Researcher: A lone phenylalanine sits among the methionines and charged side chains of this site on the co-chaperone HscB homolog from Chromatiaceae.

The target sequence is MLDFSKNYFELFDLPLGFTVDAKRLAERYRALQAVTHPDRFAVAAEDEKRLSLEASTQVNEAYRTLKDPLARAKYLLELHTGDPGTDSETSKDGAFLMEQMELRETLAEAQTSPNPRAAVATVLTHLAEQSVALDKELAGLFAAPSPASLDAARELVRKLQFLDKCRRDAEELDAAIEGHY

The starting minibinder is RRLRRLLRRFLRFLRDVRPFTPREDWREEFRWLLKENGIELTAEEQDRYMELFEAAVDSDDDDVDDEALDEF

In silico complex, binder last:
Amino acid sequence: MLDFSKNYFELFDLPLGFTVDAKRLAERYRALQAVTHPDRFAVAAEDEKRLSLEASTQVNEAYRTLKDPLARAKYLLELHTGDPGTDSETSKDGAFLMEQMELRETLAEAQTSPNPRAAVATVLTHLAEQSVALDKELAGLFAAPSPASLDAARELVRKLQFLDKCRRDAEELDAAIEGHY
Amino acid sequence: RRLRRLLRRFLRFLRDVRPFTPREDWREEFRWLLKENGIELTAEEQDRYMELFEAAVDSDDDDVDDEALDEF
Repeated sequence: MLDFSKNYFELFDLPLGFTVDAKRLAERYRALQAVTHPDRFAVAAEDEKRLSLEASTQVNEAYRTLKDPLARAKYLLELHTGDPGTDSETSKDGAFLMEQMELRETLAEAQTSPNPRAAVATVLTHLAEQSVALDKELAGLFAAPSPASLDAARELVRKLQFLDKCRRDAEELDAAIEGHY
Repeated sequence: RRLRRLLRRFLRFLRDVRPFTPREDWREEFRWLLKENGIELTAEEQDRYMELFEAAVDSDDDDVDDEALDEF
């Protein structure tokens, strides 16, 4: 049924690389889900139902991985190196670290600011701008992978982890502020 | 004065992101932050502050942060 020896890009018939056509990814996901969905096997033998569920689960995992830029970058590193990054690599960018500290401080003080929703929105806008810049850089590094470009990609993945954690914390705070109204 | 504020800010930062920053990486990040702020510390002084950061993060007690930083 599904060829489990394929990587996730091959599974969805997508070019190997960091840049992903989100519309095509969603179309391919829906097509595969329709073929593998357990409801298609409702009257099948129990082993066929179990295999259908396993296939559907793998399609969902592949979709979640390719849809999210951070998970996608980690997956690409694993594909090219066999190692998801167990080495201790730190950010060597003091300006980036200072900016992240400033964003975290803004979030910590948001509820005591004159306009808490605006303070959170400013952080989210900054995070989006930084994410766009990192995404563009990652696309270049994965387009022509080499030991040097993959090492650079690991540093950018670390930066994406900072941004992802900060974004999630900002969204959680925004929801909490809205709930108080 | 600049140093003490940087130390407090970095400690709070470590508490916020510790699941994503391995402890061995804290020293490298601290070194880069010192450089960005034009602050020079000896390796021995940096090691002493790293010990204080580790103790403060493990305690999870904000009052300990001020006391630990005052002892330098």

How do they meet?

Modeller: All structures and binding effects here are computed, with none measured. That phenylalanine is the target's F162. On the binder's first helix, F13 lies against it, M101 and R104, while R9 pairs with the target's E105. The binder's following loop reaches K165, and its second helix runs along the target from S88 to M101. Each trial is compared with the parent sequence, the best design so far.

Researcher: What's the binding verdict on R9->Q/E29->R/W32->F?

Modeller: Unfavorable: predicted binding is much weaker. In the parent, R9 forms a salt bridge with the target's E105, E29 hydrogen-bonds to T90, and W32 rests on K92. These substitutions remove one charge, reverse another and shrink a ring. The variant cannot be placed reliably, so its contacts are unknown and no single cause emerges.

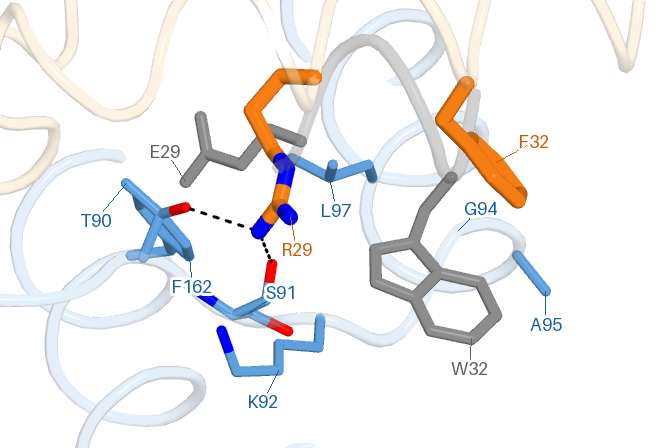
E29->R and W32->F near the target's T90, K92 and L97, with old side chains gray, new ones orange and target residues blue. These views use one predicted model apiece and draw its polar contacts as dashes; the text follows the consensus of the predictions, so the two can differ.

Researcher: Is the binder worse after F13->N/E24->R?

Modeller: Yes, it is predicted to bind far worse, again with an uncertain pose. The binder's E24 has no lasting target contact, so I suspect position 13, where a small polar amide would poorly replace a ring lying against M101 and F162.

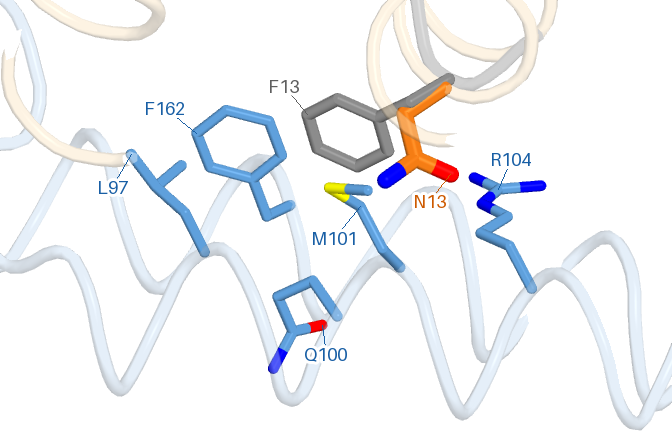
F13->N laid onto the parent's pose, beside the target's M101, R104 and F162.

Researcher: Does it bind better with F20->I/E36->Q?

Modeller: Yes, the prediction is better. In the binder's loop, F20 touches only the target's K165, whereas branched I20 also reaches Q161 and F162. On the second helix, Q36 stays against G94 and A95 and adds a hydrogen bond to the A95 backbone, plausibly because an amide can donate one. The binder's D16 also gains a salt bridge with R104. Either substitution could be responsible, and both enter the parent sequence.

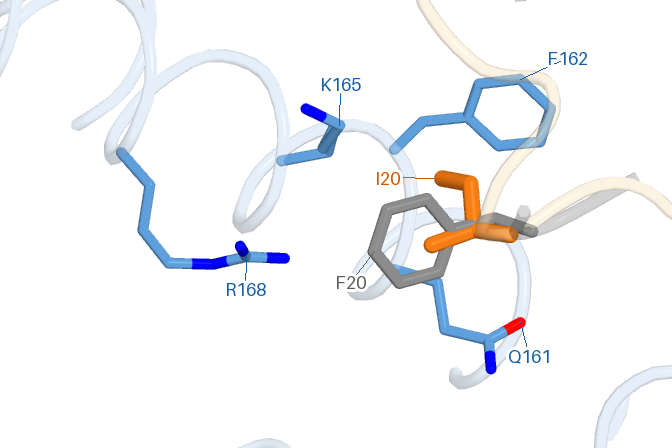
F20->I beside the target's Q161, F162 and K165.

Researcher: How does R9->H/E29->L/L33->F fare?

Modeller: Unfavorably, with much weaker binding expected. H9 only grazes the target's E105, and L29 cannot keep the salt bridge that E29 now makes with R158. The binder's L33 lies across L97, M98 and M101, but F33 retains only M101. Q36 also loses its backbone bond. Lost charge pairs and an ill-fitting ring may both contribute.

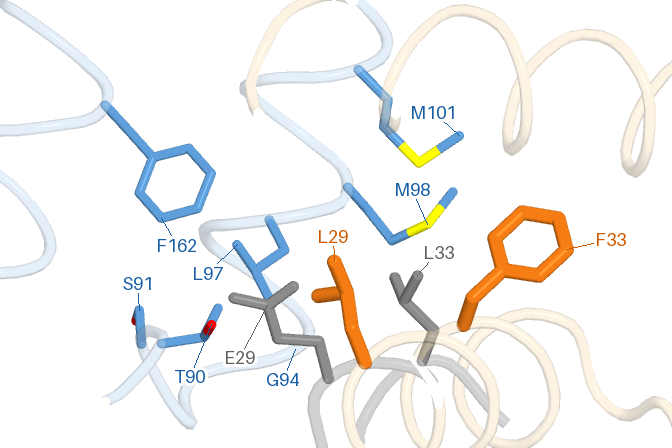
L33->F and E29->L near the target's L97, M98 and M101.

Researcher: Is binding worse with F13->M alone?

Modeller: Yes, far worse in the prediction, and no dependable pose emerges. The parent's F13 is surrounded by the target's L97, Q100, M101, R104 and F162. Methionine is hydrophobic too, so I infer that this pocket needs the broad, rigid shape of the phenyl ring as well.

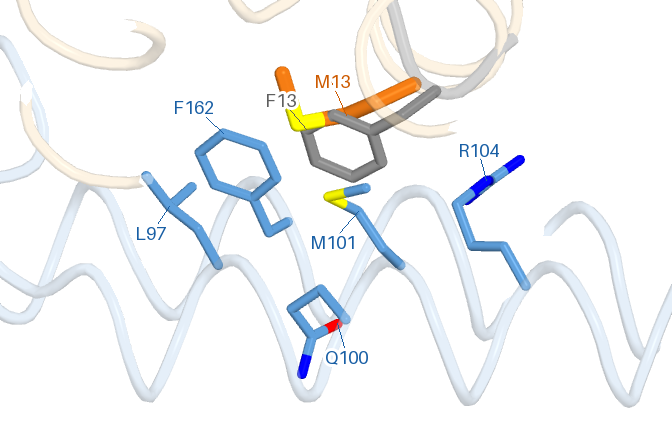
F13->M laid onto the parent's pose, among the target's L97, Q100, M101, R104 and F162.

Researcher: Does E29->H improve binding?

Modeller: No, modelled binding is about the same. H29 keeps the contact with the target's L97 and hydrogen-bonds to T90, while the salt bridges from the binder's E29 and D25 to R158 disappear. One polar contact may compensate for others. The parent sequence stays.

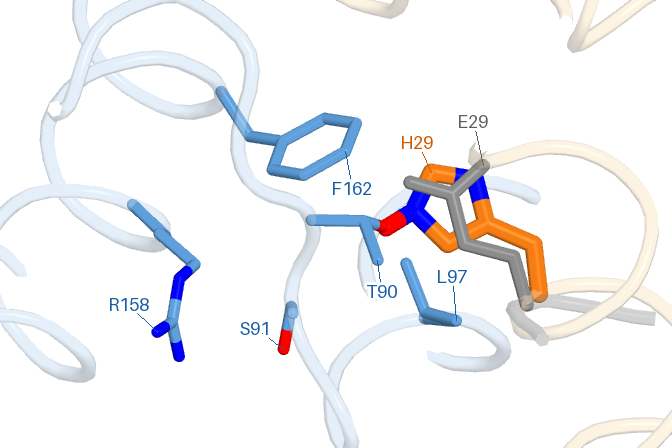
E29->H near the target's T90, L97 and R158.

Researcher: What's the verdict on F10->Y/N37->S?

Modeller: Indifferent: no real change is predicted. On the first helix, F10 rests against the target's M101, which Y10 merely brushes. Position 37 on the second helix hardly reaches M98 with either side chain. Both positions seem peripheral.

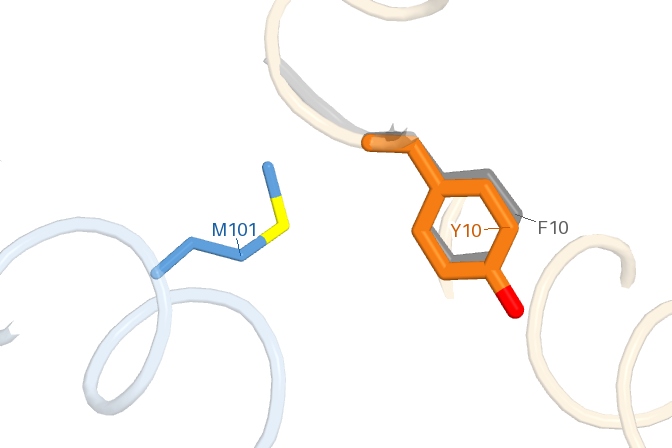
F10->Y beside the target's M101.

Researcher: Is it a worse binder after P19->D/W32->I/L52->V?

Modeller: No, it is predicted to bind better. In the loop, D19 keeps proline's contact with the target's K165 and adds a salt bridge. I32 still meets K92 with much less bulk than tryptophan, and position 52 on the third helix has no regular target contact. The new charge pair is an attractive explanation, though it is not isolated. All three are carried forward.

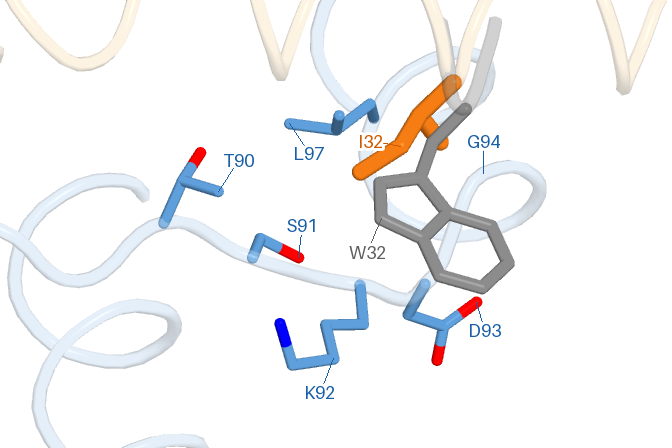
W32->I near the target's K92, G94 and L97.

Researcher: Does I20->N/E28->A give better binding?

Modeller: No, computed binding is much worse. N20 keeps the target's K165 but loses Q161 and F162, and the neighbouring D19 loses its salt bridge. A28 touches T90 just as E28 does. That points toward position 20, where a hydrophobic side chain probably holds the loop against the target.

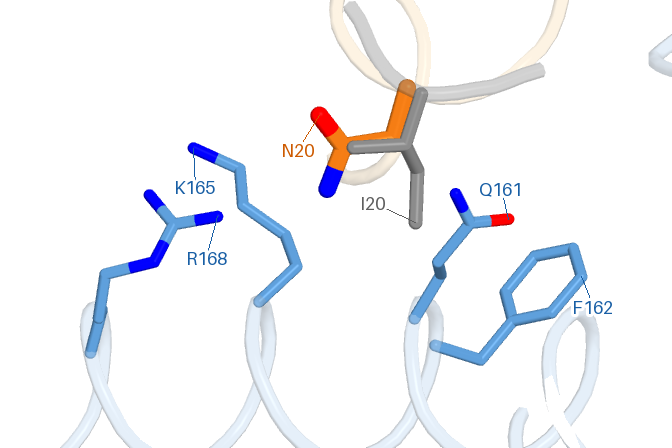
I20->N beside the target's Q161, F162 and K165.

Researcher: What about D16->P/Q36->E/N37->A?

Modeller: Unfavorable, with a large predicted loss. P16 gives up the salt bridge to the target's R104, and the binder's F13 and V17 lose contact with that arginine, perhaps because proline distorts the first helix. E36 loses the hydrogen bond to the A95 backbone, while A37 gives up only a faint touch on M98. The blame cannot be divided among them.

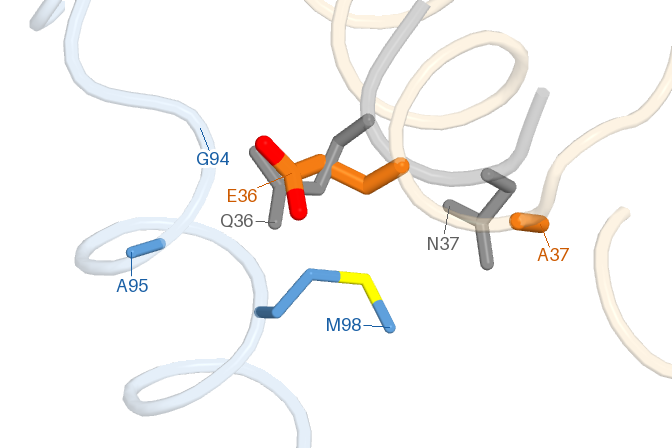
Q36->E and N37->A near the target's G94, A95 and M98.

Researcher: Does binding get worse with D25->N/Q36->H?

Modeller: No, it is expected to stay about the same. N25 loses a salt bridge with the target's R158 but touches E89 and T90. H36 lacks the backbone hydrogen bond, yet covers G94, A95 and M98. That bond therefore seems replaceable, possibly by broader contact.

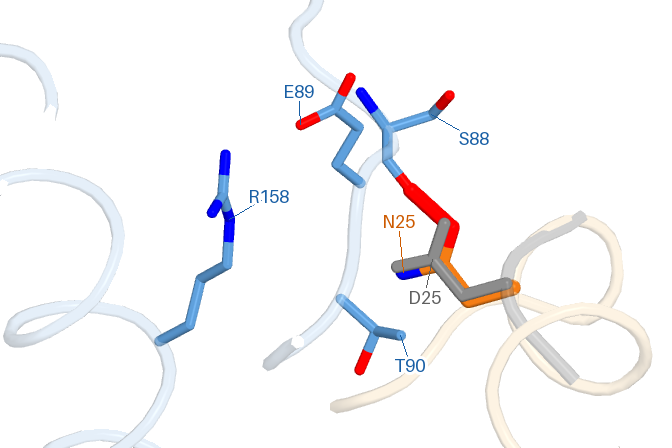
D25->N near the target's E89, T90 and R158.

Researcher: Is binding better with E28->S/I32->Y/L33->W?

Modeller: No, the prediction is far worse. S28 lets go of the target's T90, while Y32 still meets K92. W33 keeps M101 but loses L97 and M98, as phenylalanine does there, and Q36 again loses its backbone bond. Large rings at 33 may seat the second helix poorly, though neither appears as a lone substitution.

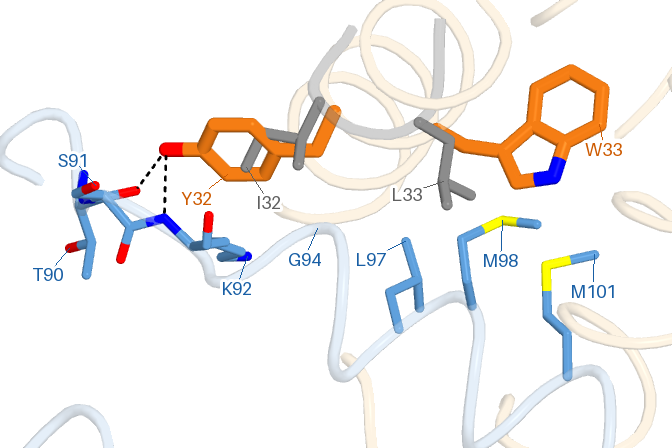
I32->Y and L33->W near the target's K92, L97, M98 and M101.

Researcher: What's the verdict on T21->V?

Modeller: Favorable: predicted binding is stronger. In the binder's loop, T21 scarcely reaches the target's F162, whereas V21 sits against it. Valine has nearly the same shape, with a methyl replacing the hydroxyl, which should suit an aromatic neighbour. Elsewhere, the binder's F10 regains M101, F13 regains L97, and E29 trades its T90 hydrogen bond for the R158 salt bridge. V21 joins the parent sequence.

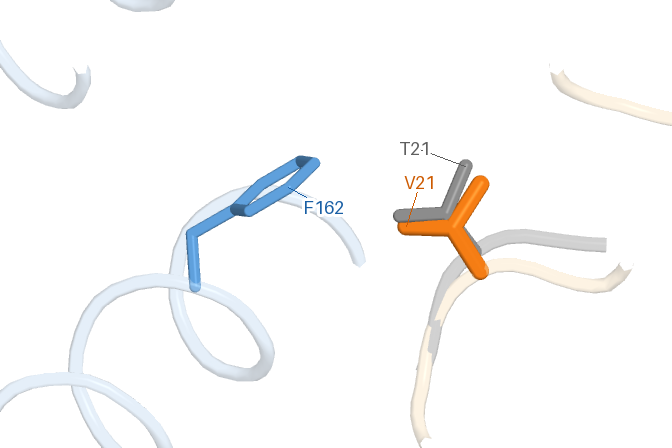
T21->V beside the target's F162.

Researcher: Is the binder worse after D16->A/V21->L?

Modeller: No, it is modelled as binding about the same. A16 touches the target's R104 without a salt bridge, and L21 only skims F162. New contacts from the binder's R12 to A108 and N37 to M98 may offset those losses. With alanine tolerated at 16, the missing charge alone seems unlikely to explain the proline trial.

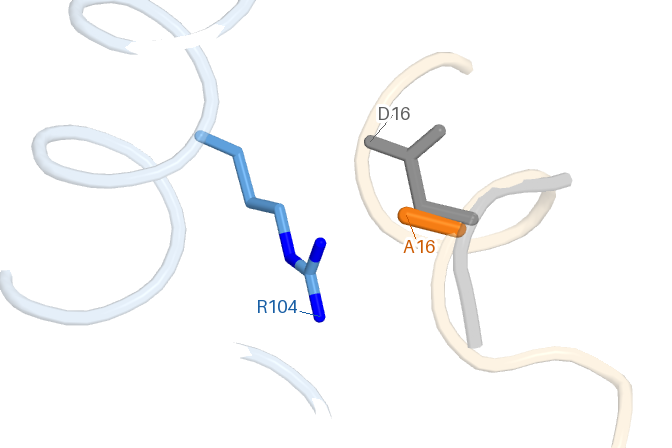
D16->A beside the target's R104.

Researcher: Does it bind better with F13->H/D19->H/I32->L?

Modeller: No, a large drop is predicted. The smaller, more polar ring of H13 keeps the target's L97, M101 and F162 but loses Q100 and R104. H19 leaves K165 altogether, and L32 keeps K92 but loses the L97 contact that I32 now makes. The result fits the other replacements of F13, although all three substitutions could contribute.

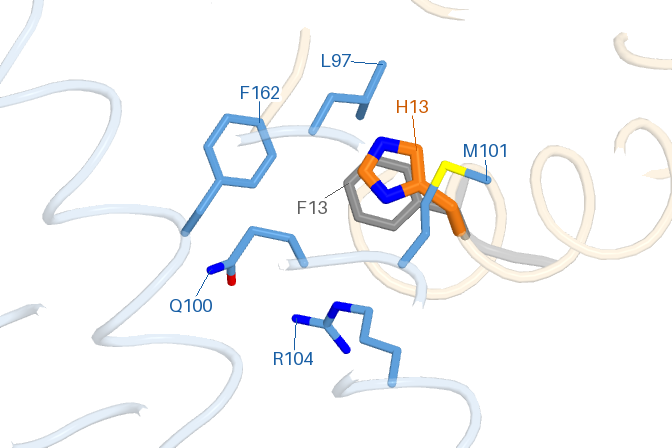
F13->H among the target's L97, Q100, M101, R104 and F162.

Researcher: How does D25->Q come out?

Modeller: Indifferent, with predicted binding essentially unchanged. In this parent, D25 has no persistent target contact, and Q25 just brushes the target's T86. There seems to be little to gain or lose at this end of the second helix.

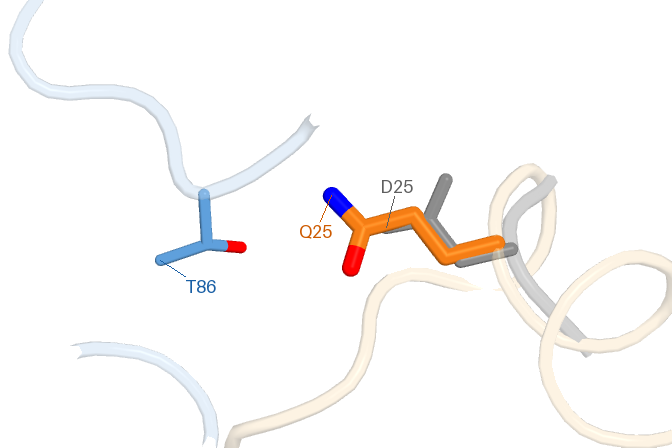
D25->Q near the target's T86.

Researcher: Is binding worse after R4->V/D16->G/D25->Q?

Modeller: No, it is predicted to be about the same. Position 4 stays clear of the target, and Q25 makes only glancing contact with T86 and D87. G16 loses R104 but forms a backbone hydrogen bond to K165, while the binder's R12 reaches A108. Again, the R104 salt bridge looks dispensable.

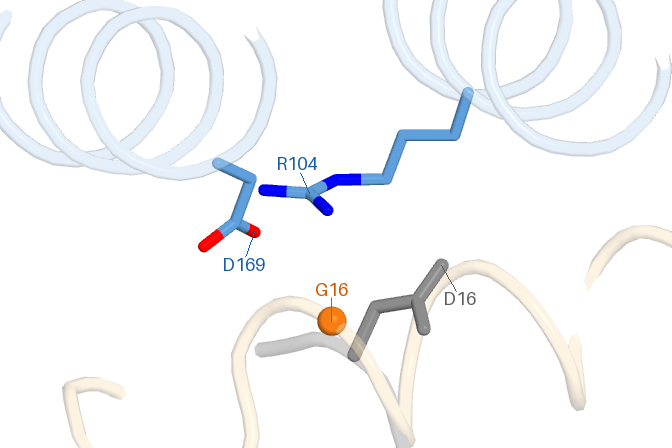
D16->G near the target's R104 and D169.

Researcher: Which design is best overall?

Modeller: The one carrying P19->D/F20->I/T21->V/W32->I/E36->Q/L52->V. It is predicted to bind far better than the starting design, and its interface is modelled with confidence.

Its sequence is RRLRRLLRRFLRFLRDVRDIVPREDWREEFRILLKQNGIELTAEEQDRYMEVFEAAVDSDDDDVDDEALDEF

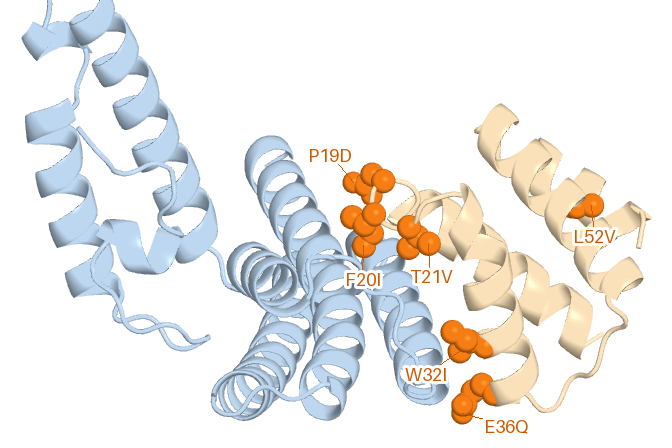
The whole final complex, with the target pale blue, the binder pale orange and side chains that differ from the start as orange spheres.

Researcher: What does this target want from a binder?

Modeller: The predictions favor covering the hydrophobic surface around the target's L97, M101 and F162. The clearest requirement is phenylalanine at binder position 13. Around it, they favor branched hydrophobic residues at 20 and 21 against F162, leucine at 33 against L97 and M101, and isoleucine at 32 beside K92.

At the rim, they favor aspartate at 19 for the target's K165, arginine at 9 for E105, and glutamine or histidine at 36 beside G94 and A95, though this evidence comes from combined substitutions. Binder positions 16, 25 and 29 can give up their salt bridges at little predicted cost.

Above all, the predictions argue against replacing F13. Less conclusively, they disfavor large aromatics at 33, a polar residue at 20, proline at 16 and removing the charge at 9 or 19.